The target was a helix-turn-helix DNA binding domain protein: MASKAKCETTEYAGMLRRMIRAYGRRVGDADVEDLAVMLEVQRELDAAIQAAVDSQRENHGRSWADIARATGTSRQAAQKKYGV

The starting antibody Fv, numbered sequentially along each chain, was: VH: EVQLVESGGGLVQPGGSLRLSCAASGFFFNIFIMNWVRQAPGKGLEWVGEIRAKSSSYTTHYAESVKGRFTISRDDSKNSLYLQMNSLKTEDTAVYYCARFTIYSTDGGPGGNGLDPWGQGTTVTVSS VL: DIVMTQTPLSLSVTPGQPASISCKSSQSLLDEFETSLLNWVLQKPGQSPQRLIYEATMRLSGVPDRFSGSGSGTDFTLKISRVEAEDVGVYYCMQVYSRPTFGQGTKLEIK

A model of the two together, with the target as the first chain:
């Protein structure tokens, strides 16, 4: 994507980590109900990981061994967690 | 463990060429921006250039002092980074380091944006 | 390019005494999350550089707590509360807000 060429995926992850820490500080000084939204954001990240695994498998031909190596798990664990 | 090892340094005359290599291990080399940094004898550190990952089409950027003469490339299948140096000048004499742009510590733990690790360096001497 | 200016360029310290190194950037290193993208790097004699501090104040694993970083935006300080013989070398500040650039280095010696 041309608009994302400025920011490497690793740089993007660095920005996201800093944003997550700032979000935690903001929620910590906000209303208790804001924790619920923070937990939903956590679930959205889990869904995004699933979608990324699906794309790696479907669009880039990655094996379950490739996914396991990248995620630090066994082939069986990766397939159990992300396969459906 | 995360490791970078440079090679290919040597003695070359002004106007000559030299190709440096950097072998990476212990991390997913292909997803990181890789850098060359040099240090002239008795001097400080000077950034030479970078090469980005496949997601940014392997785009390169260079310090003005080397632009047009140096070319950075990488081979992700070999976990290797390269620096092709042409039209060498005496002021290019330095120890050349490869370094990973990372968001982690060398041991994979918490860390922020930085250059980590650095290789041991390889010496380039440009002299008549 | 962002210019990084270190002072002093040389420092001679009696063992057990403190040391302080200043680093100033030509523009702010703060990102939109109030994080200063500033590293401190040490090059010991005969060795390659190694990272000590990230985000201006955060020690990497294995870095002794006698090292502390402070400052934000454009003005940064590295302090060593009690200098030891193993601390000798050249200290660089390095910004990673943009293309990495380095201060001139501060050579720390034991007298």
């Amino acid at each position: 994507m041309a608009s994302k060429a400025k920011c490497e995926t690793t740089e993007y992850a660095g920005m996201l980590r800093r944003m997550i820490r700032a979000y935690g500080r903001r929620v910590g000084d906000a209303d208790v109900e804001d924790l619920a939204v923070m937990l939903e954001v956590q679930r959205e990240l889990d869904a995004a990981i699933q979608a990324a695994v699906d794309s790696q498998r479907e669009n880039h031909g990655r094996s379950w061994a490739d996914i396991a190596r990248a995620t630090g798990t066994s082939r069986q664990a990766a397939q159990k967690k992300y396969g459906v | 463990e995360v490791q970078l090892v440079e090679s290919g340094g040597g003695l070359v005359q002004p106007g000559g060429s030299l190709r440096l290599s950097c072998a990476a291990s212990g991390f997913f080399f292909n997803i990181f921006i890789m850098n060359w940094v040099r240090q002239a004898p008795g001097k400080g550190l000077e950034w030479v250039g970078e090469i980005r990952a496949k997601s940014s089409s392997y785009t390169t950027h260079y310090a003005e002092s080397v632009k047009g003469r140096f070319t950075i490339s990488r081979d992700d299948s070999k976990n290797s980074l390269y620096l092709q140096m042409n039209s060498l000048k005496t002021e290019d004499t330095a120890v050349y380091y490869c370094a990973r742009f990372t968001i982690y510590s060398t041991d994979g733990g918490p860390g922020g944006n930085g250059l980590d690790p650095w290789g041991q360096g390889t010496t380039v001497t440009v002299s008549s | 390019d962002i210019v990084m200016t270190q002072t002093p360029l040389s420092l001679s310290v009696t063992p057990g005494q403190p040391a302080s190194i200043s680093c100033k950037s030509s523009q702010s290193l703060l990102d939109e999350f109030e994080t200063s993208l500033l590293n401190w790097v040490l090059q010991k004699p005969g060795q390659s550089p190694q990272r000590l501090i990230y985000e201006a104040t955060m020690r990497l694993s294995g870095v002794p707590d006698r090292f502390s970083g402070s400052g934000s935006g454009t003005d940064f300080t590295l302090k060593i509360s009690r200098v030891e013989a193993e601390d000798v070398g050249v200290y660089y500040c390095m910004q990673v807000y943009s293309r990495p650039t380095f201060g001139q280095g501060t050579k720390l010696e034991i007298k």

All structures and binding effects described here were predicted by computation, not measured.

The first candidate had serine in place of heavy-chain Gly111, in CDR-H3, and was classed as reducing predicted affinity. The glycine backbone had hydrogen-bonded to target Arg17. The variant could not be placed reliably on the target, so its contacts offered no explanation, although glycine may have allowed a loop shape that serine disfavored. The starting design remained the reference.

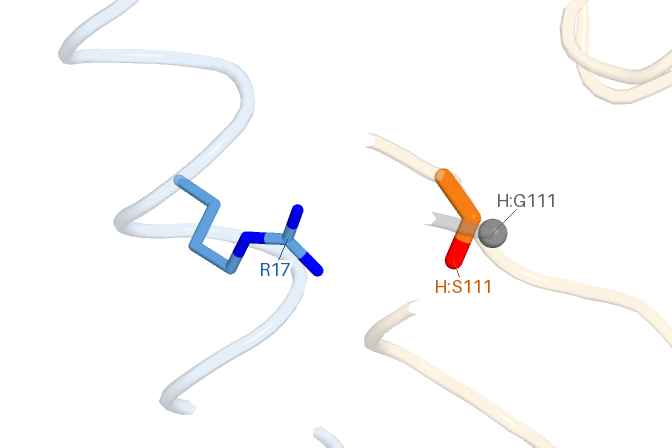
Serine (orange) in place of heavy-chain Gly111 (gray), with target Arg17 (blue). The close-ups each come from a single predicted structure, whose polar contacts are dashed; the description keeps to bonds found in a majority of the models.

With aspartate in place of heavy-chain Arg52, in CDR-H2, the modelled antibody seemed to bind far less strongly than the reference. Arginine had rested against target Glu8 and formed a salt bridge with target Glu11. No dependable binding geometry emerged for the variant, but turning a positive charge negative beside these glutamates probably replaced attraction with repulsion. Arginine stayed.

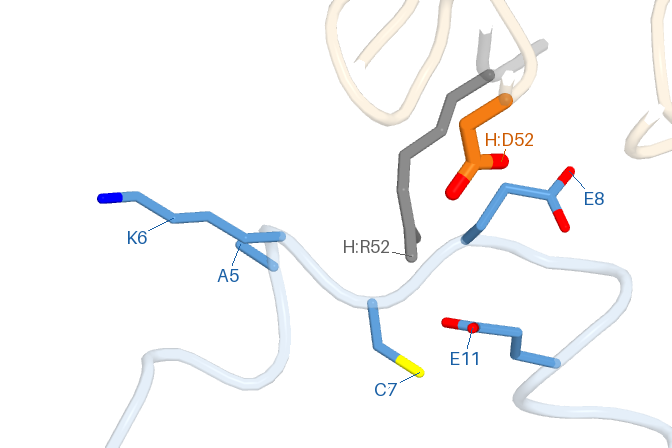
Aspartate in place of heavy-chain Arg52, with target residues including Glu8 and Glu11.

For predicted binding, serine in place of heavy-chain Ala53, also in CDR-H2, was beneficial. Alanine had offered target Glu8 a backbone hydrogen bond. Serine preserved it and also bonded to Glu8 through its hydroxyl, a good partner for a carboxylate. That gain apparently outweighed the loss of packing between heavy-chain Phe101 and target Glu11, and this candidate became the reference.

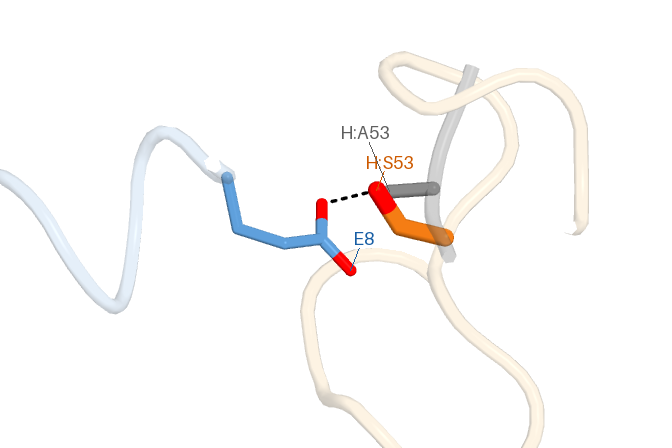
Serine in place of heavy-chain Ala53, with target Glu8.

The binder was next modified with glutamate in place of heavy-chain Asn113, in CDR-H3, and its computed affinity rose. Asparagine had only grazed target Gly14 and Arg18. Glutamate settled against Gly14 and formed a salt bridge with Arg18, suggesting that a longer, negative side chain suited this arginine-rich stretch of helix. The substitution was carried forward alongside heavy-chain Ser53.

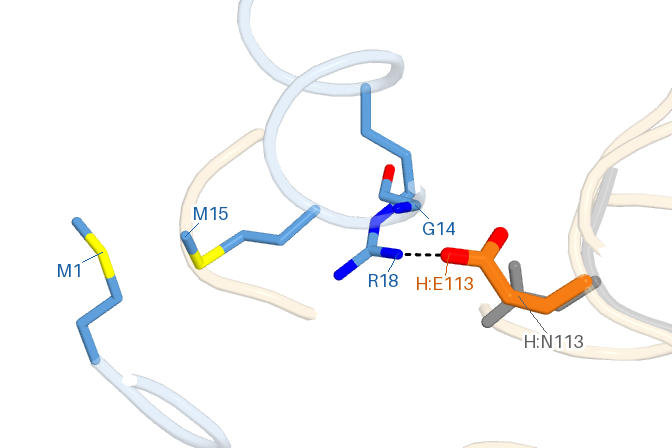
Glutamate in place of heavy-chain Asn113, with target Met1, Gly14, Met15 and Arg18.

Predicted affinity for the candidate with methionine in place of heavy-chain Phe28, in CDR-H1, went down. The ring had lain against target Arg69 and Ala70, whereas methionine found no lasting contact. The backbone hydrogen bond from heavy-chain Gly111 to target Arg17 also disappeared. A flexible chain was probably a poor replacement for a flat, rigid surface, and phenylalanine was retained.

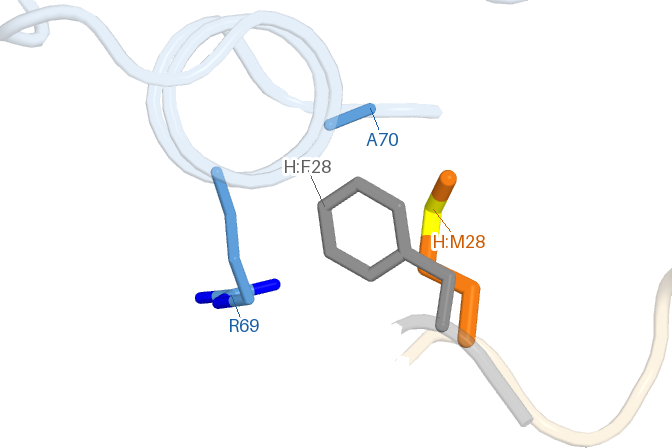
Methionine in place of heavy-chain Phe28, with target Arg69 and Ala70.

Serine in place of heavy-chain Ile103, in CDR-H3, was classed by the prediction as affinity-reducing. Isoleucine had covered target Thr10, Ala13 and Gly14 while its backbone hydrogen-bonded to Arg17. Serine kept only the backbone bond, presumably being too small and polar to cover that patch. Heavy-chain Gly111 also lost its bond to target Arg17, and heavy-chain Glu113 its packing against target Gly14. The reference was unchanged.

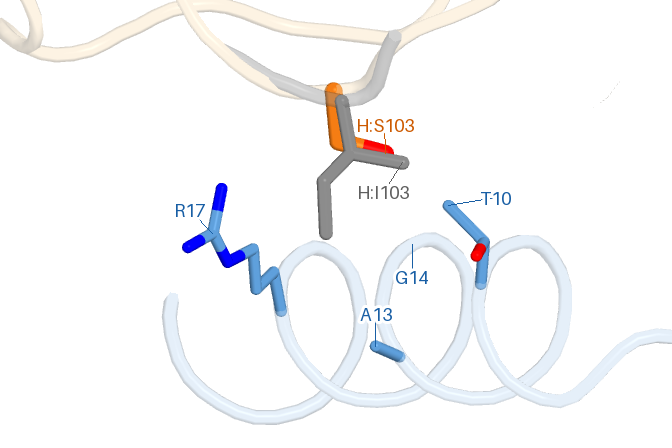
Serine in place of heavy-chain Ile103, with target Thr10, Ala13, Gly14 and Arg17.

A candidate with histidine in place of heavy-chain Ile103 appeared, as modelled, to bind less strongly than the reference. Histidine retained the backbone bond to target Arg17 and the contacts with Thr10 and Gly14, but met Glu11 instead of Ala13. Heavy-chain Ile31 traded its backbone hydrogen bond to target Thr10 for packing, and heavy-chain Glu113 came away from target Gly14. Bulk alone was apparently insufficient, with a polar ring fitting less well than a branched hydrocarbon. Isoleucine stayed.

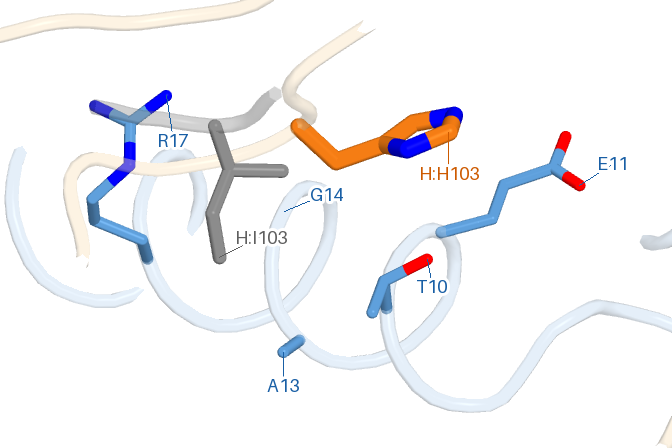
Histidine in place of heavy-chain Ile103, with target Thr10, Glu11, Ala13, Gly14 and Arg17.

For binding to the target, proline in place of heavy-chain Tyr104, in CDR-H3, was predicted to be detrimental. Tyrosine had merely brushed target Arg17, while proline packed against Gly14 and Arg17 and made a backbone hydrogen bond to the latter. However, heavy-chain Ile103 lost its own bond to Arg17 and its contact with target Ala13. Proline's constrained backbone may have cost its neighbor more than the new contacts repaid, and it was not kept.

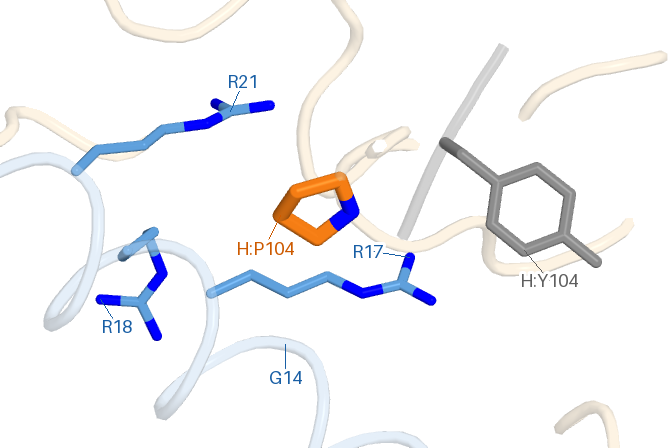
Proline in place of heavy-chain Tyr104, with target Gly14, Arg17, Arg18 and Arg21.

When the binder received glutamate in place of heavy-chain Ser55, in CDR-H2, its expected affinity rose. Serine had hydrogen-bonded to target Glu8. Glutamate gave up that bond and brought a like charge near Glu8, but it packed against target Glu8 and Thr9 and hydrogen-bonded to both the backbone and the side chain of Thr9. The extra reach seemed to outweigh the repulsion, and this candidate became the reference.

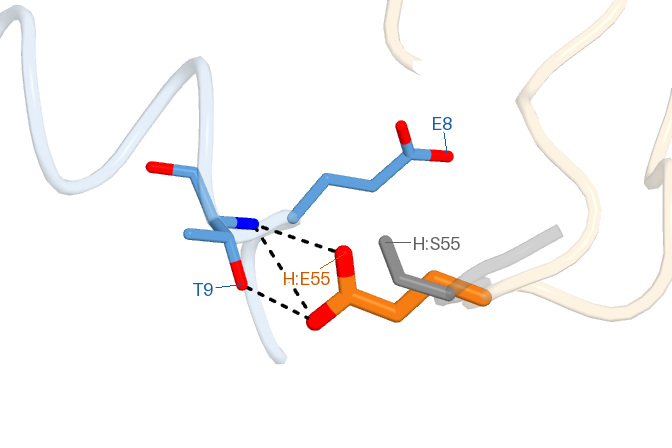
Glutamate in place of heavy-chain Ser55, with target Glu8 and Thr9.

Predicted affinity with tyrosine in place of heavy-chain Phe101, in CDR-H3, stayed about the same. Either ring made only glancing contact with target Glu11, so the added hydroxyl apparently found no useful partner. The substitution was not adopted.

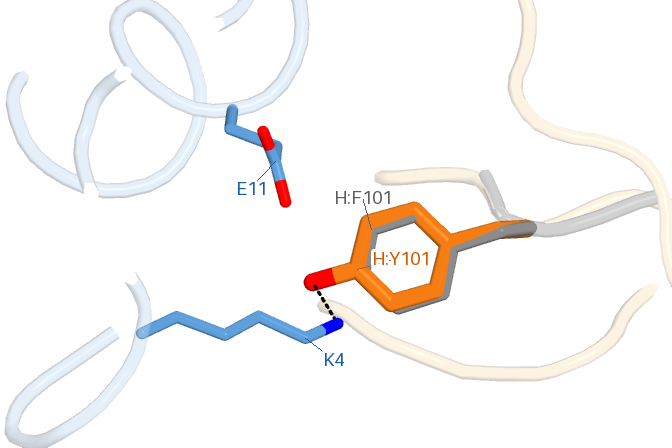
Tyrosine in place of heavy-chain Phe101, with target Lys4 and Glu11.

Phenylalanine in place of light-chain Tyr97, in CDR-L3, was classed as roughly neutral for computed affinity. Tyrosine had scarcely reached target Met1 and Ala2. Phenylalanine formed backbone-to-backbone hydrogen bonds with them and leaned on Ala2. These gains brought no evident benefit, perhaps because the end of a chain is often mobile and costly to hold still. The reference kept tyrosine.

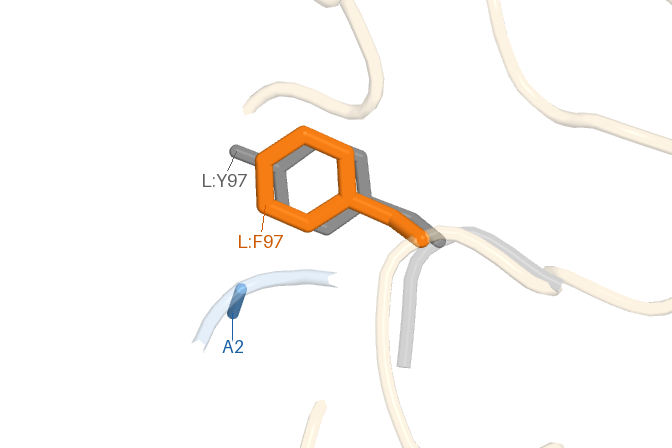
Phenylalanine in place of light-chain Tyr97, with target Ala2.

With glutamine in place of heavy-chain Glu113, the antibody seemed in the prediction to bind less strongly than the reference. By this stage glutamate lay against target Gly14 and Arg18 and formed salt bridges with Arg17 and Arg18. Glutamine managed only a hydrogen bond to Arg18. Packing was also lost between heavy-chain Phe28 and target Arg69, and between light-chain Phe33 and target Arg18. Since glutamine is similar in size but neutral, the comparison pointed to charge as glutamate's main advantage. Glutamate remained.

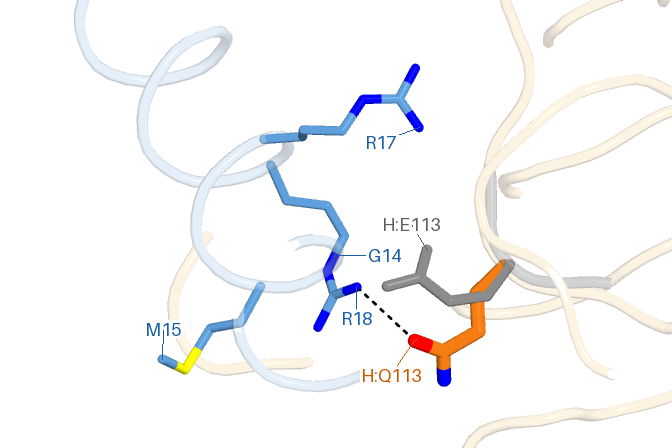
Glutamine in place of heavy-chain Glu113, with target Gly14, Met15, Arg17 and Arg18.

For modelled binding, leucine in place of light-chain Ser98, in CDR-L3, was essentially neutral. Serine had only skimmed target Ala2, and leucine made no persistent contact, so this position probably contributed little. Heavy-chain Phe28 lost its contact with target Arg69 at no apparent cost. The reference stood.

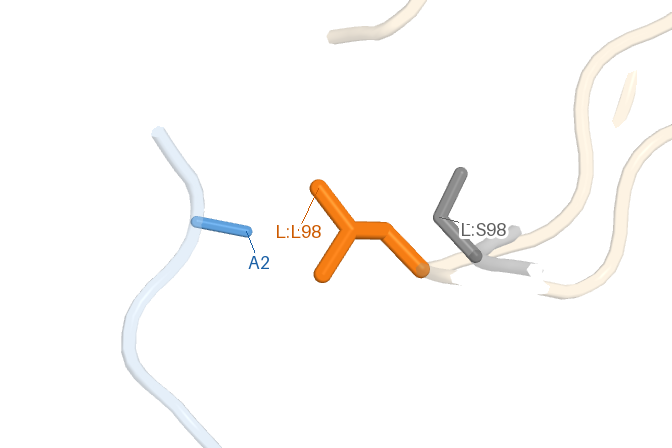
Leucine in place of light-chain Ser98, with target Ala2.

The binder was then given proline in place of heavy-chain Ile103, and its predicted affinity fell sharply. In the current reference, isoleucine sat against target Ala13 and Gly14. Proline met Thr10 instead, and the antibody shifted on the target. Heavy-chain Tyr104 gained packing against target Arg17, but heavy-chain Glu113 no longer packed against target Gly14 or Arg18. Proline probably distorted the loop as well as removing a well-fitting side chain, and it was discarded.

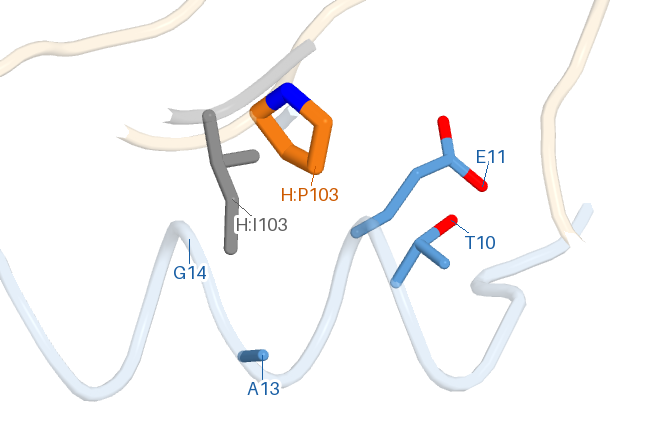
Proline in place of heavy-chain Ile103, with target Thr10, Glu11, Ala13 and Gly14.

Computed affinity for the candidate with leucine in place of heavy-chain Ser53 went down. The backbone hydrogen bond to target Glu8 survived, but the hydroxyl's bond gave way to simple packing, and heavy-chain Ile33 lost its contact with Glu8. As the comparison with alanine had suggested, this carboxylate seemed to prefer a small hydrogen-bond donor to a hydrocarbon. Serine was retained.

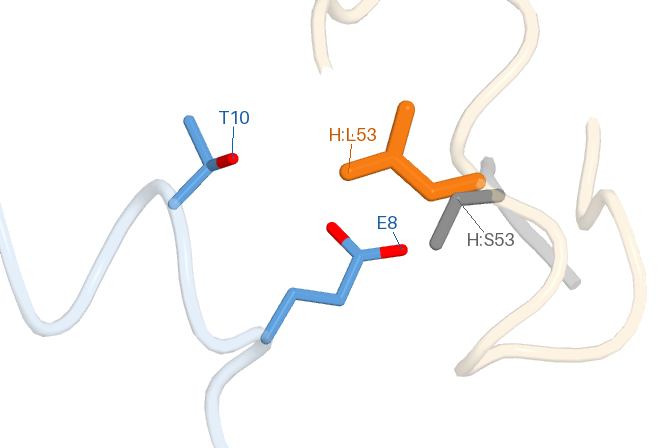
Leucine in place of heavy-chain Ser53, with target Glu8 and Thr10.

Glutamate in place of light-chain Tyr54, a framework residue, was predicted to be about affinity-neutral. Tyrosine had made marginal contact with target Arg17 and Arg21, and glutamate engaged neither consistently. A complementary charge in the neighborhood was apparently of little use without the geometry for a salt bridge. The substitution was left out.

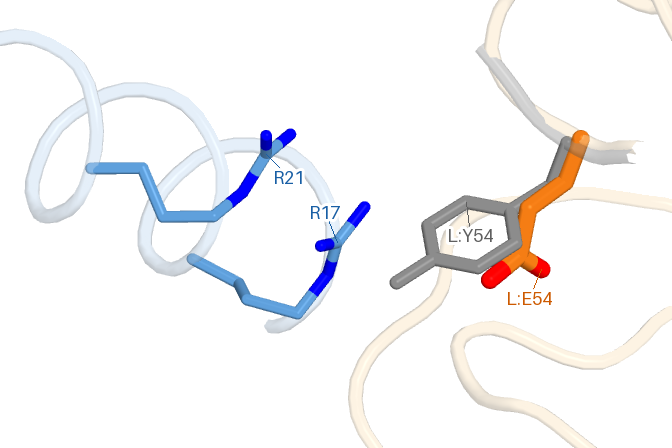
Glutamate in place of light-chain Tyr54, with target Arg17 and Arg21.

With leucine in place of heavy-chain Phe28, the modelled antibody appeared to bind far less strongly than the reference. Like methionine, leucine failed to maintain the ring's contacts with target Arg69 and Ala70, and new packing between heavy-chain Tyr104 and target Arg17 did not compensate. Both results suggested that the ring's shape mattered beyond hydrophobicity, although the contacts did not explain why this drop was larger. Phenylalanine stayed.

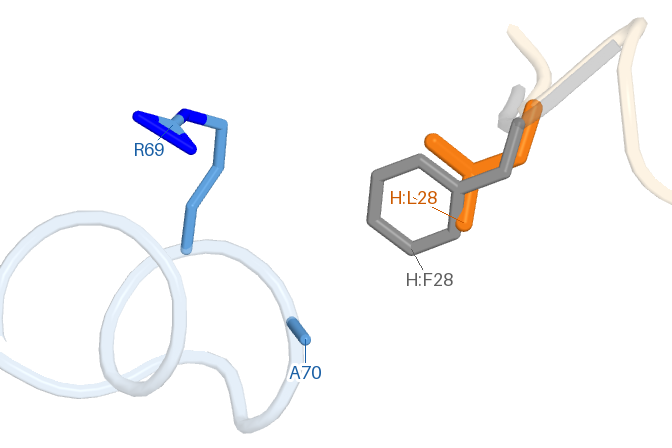
Leucine in place of heavy-chain Phe28, with target Arg69 and Ala70.

The best design overall carried three heavy-chain substitutions: serine in place of Ala53, glutamate in place of Ser55 and glutamate in place of Asn113. It was predicted to bind far better than the starting antibody, and its interface was modelled with confidence.

Its sequence was: VH: EVQLVESGGGLVQPGGSLRLSCAASGFFFNIFIMNWVRQAPGKGLEWVGEIRSKESSYTTHYAESVKGRFTISRDDSKNSLYLQMNSLKTEDTAVYYCARFTIYSTDGGPGGEGLDPWGQGTTVTVSS VL: DIVMTQTPLSLSVTPGQPASISCKSSQSLLDEFETSLLNWVLQKPGQSPQRLIYEATMRLSGVPDRFSGSGSGTDFTLKISRVEAEDVGVYYCMQVYSRPTFGQGTKLEIK

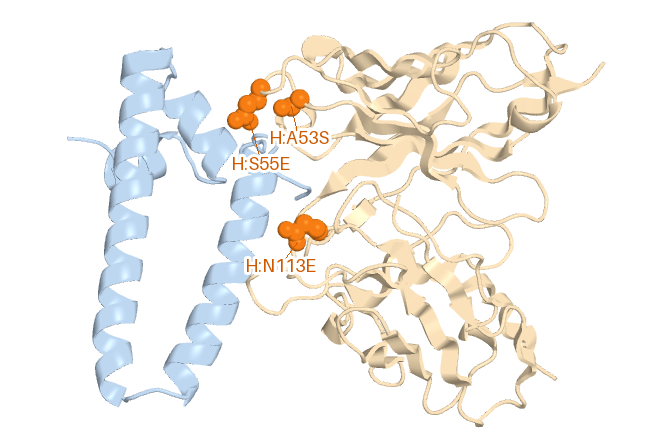
The whole final complex, with the target in pale blue, the binder in pale orange and the side chains that differ from the start as orange spheres.

Taken together, the predictions favored a binder that matched the target's changing chemistry from patch to patch. Around target Glu8, Thr9 and Glu11, they favored a positive arginine at heavy-chain position 52, a small hydroxyl donor at 53 and a glutamate at 55 that reached Thr9. Over target Ala13 and Gly14 they preferred the branched, nonpolar heavy-chain Ile103, and against target Arg69 and Ala70 the aromatic heavy-chain Phe28. Target Arg17 and Arg18 were best served by a negative charge at heavy-chain position 113. Light-chain Asp31 and Glu55 supplied further salt bridges to that basic stretch, and light-chain Phe33, Thr35 and Leu37 packed around target Arg18, although none of these was varied.

The predictions argued against reversing the charge at heavy-chain position 52, neutralizing 113, placing a hydrocarbon at 53, removing the ring at 28 or making 103 polar. They also disfavored substitutions likely to constrain the CDR-H3 backbone, namely proline at 103 or 104 and serine in place of Gly111. The substitutions tried at heavy-chain position 101 and light-chain positions 54, 97 and 98, all on the fringe of the interface, made little predicted difference.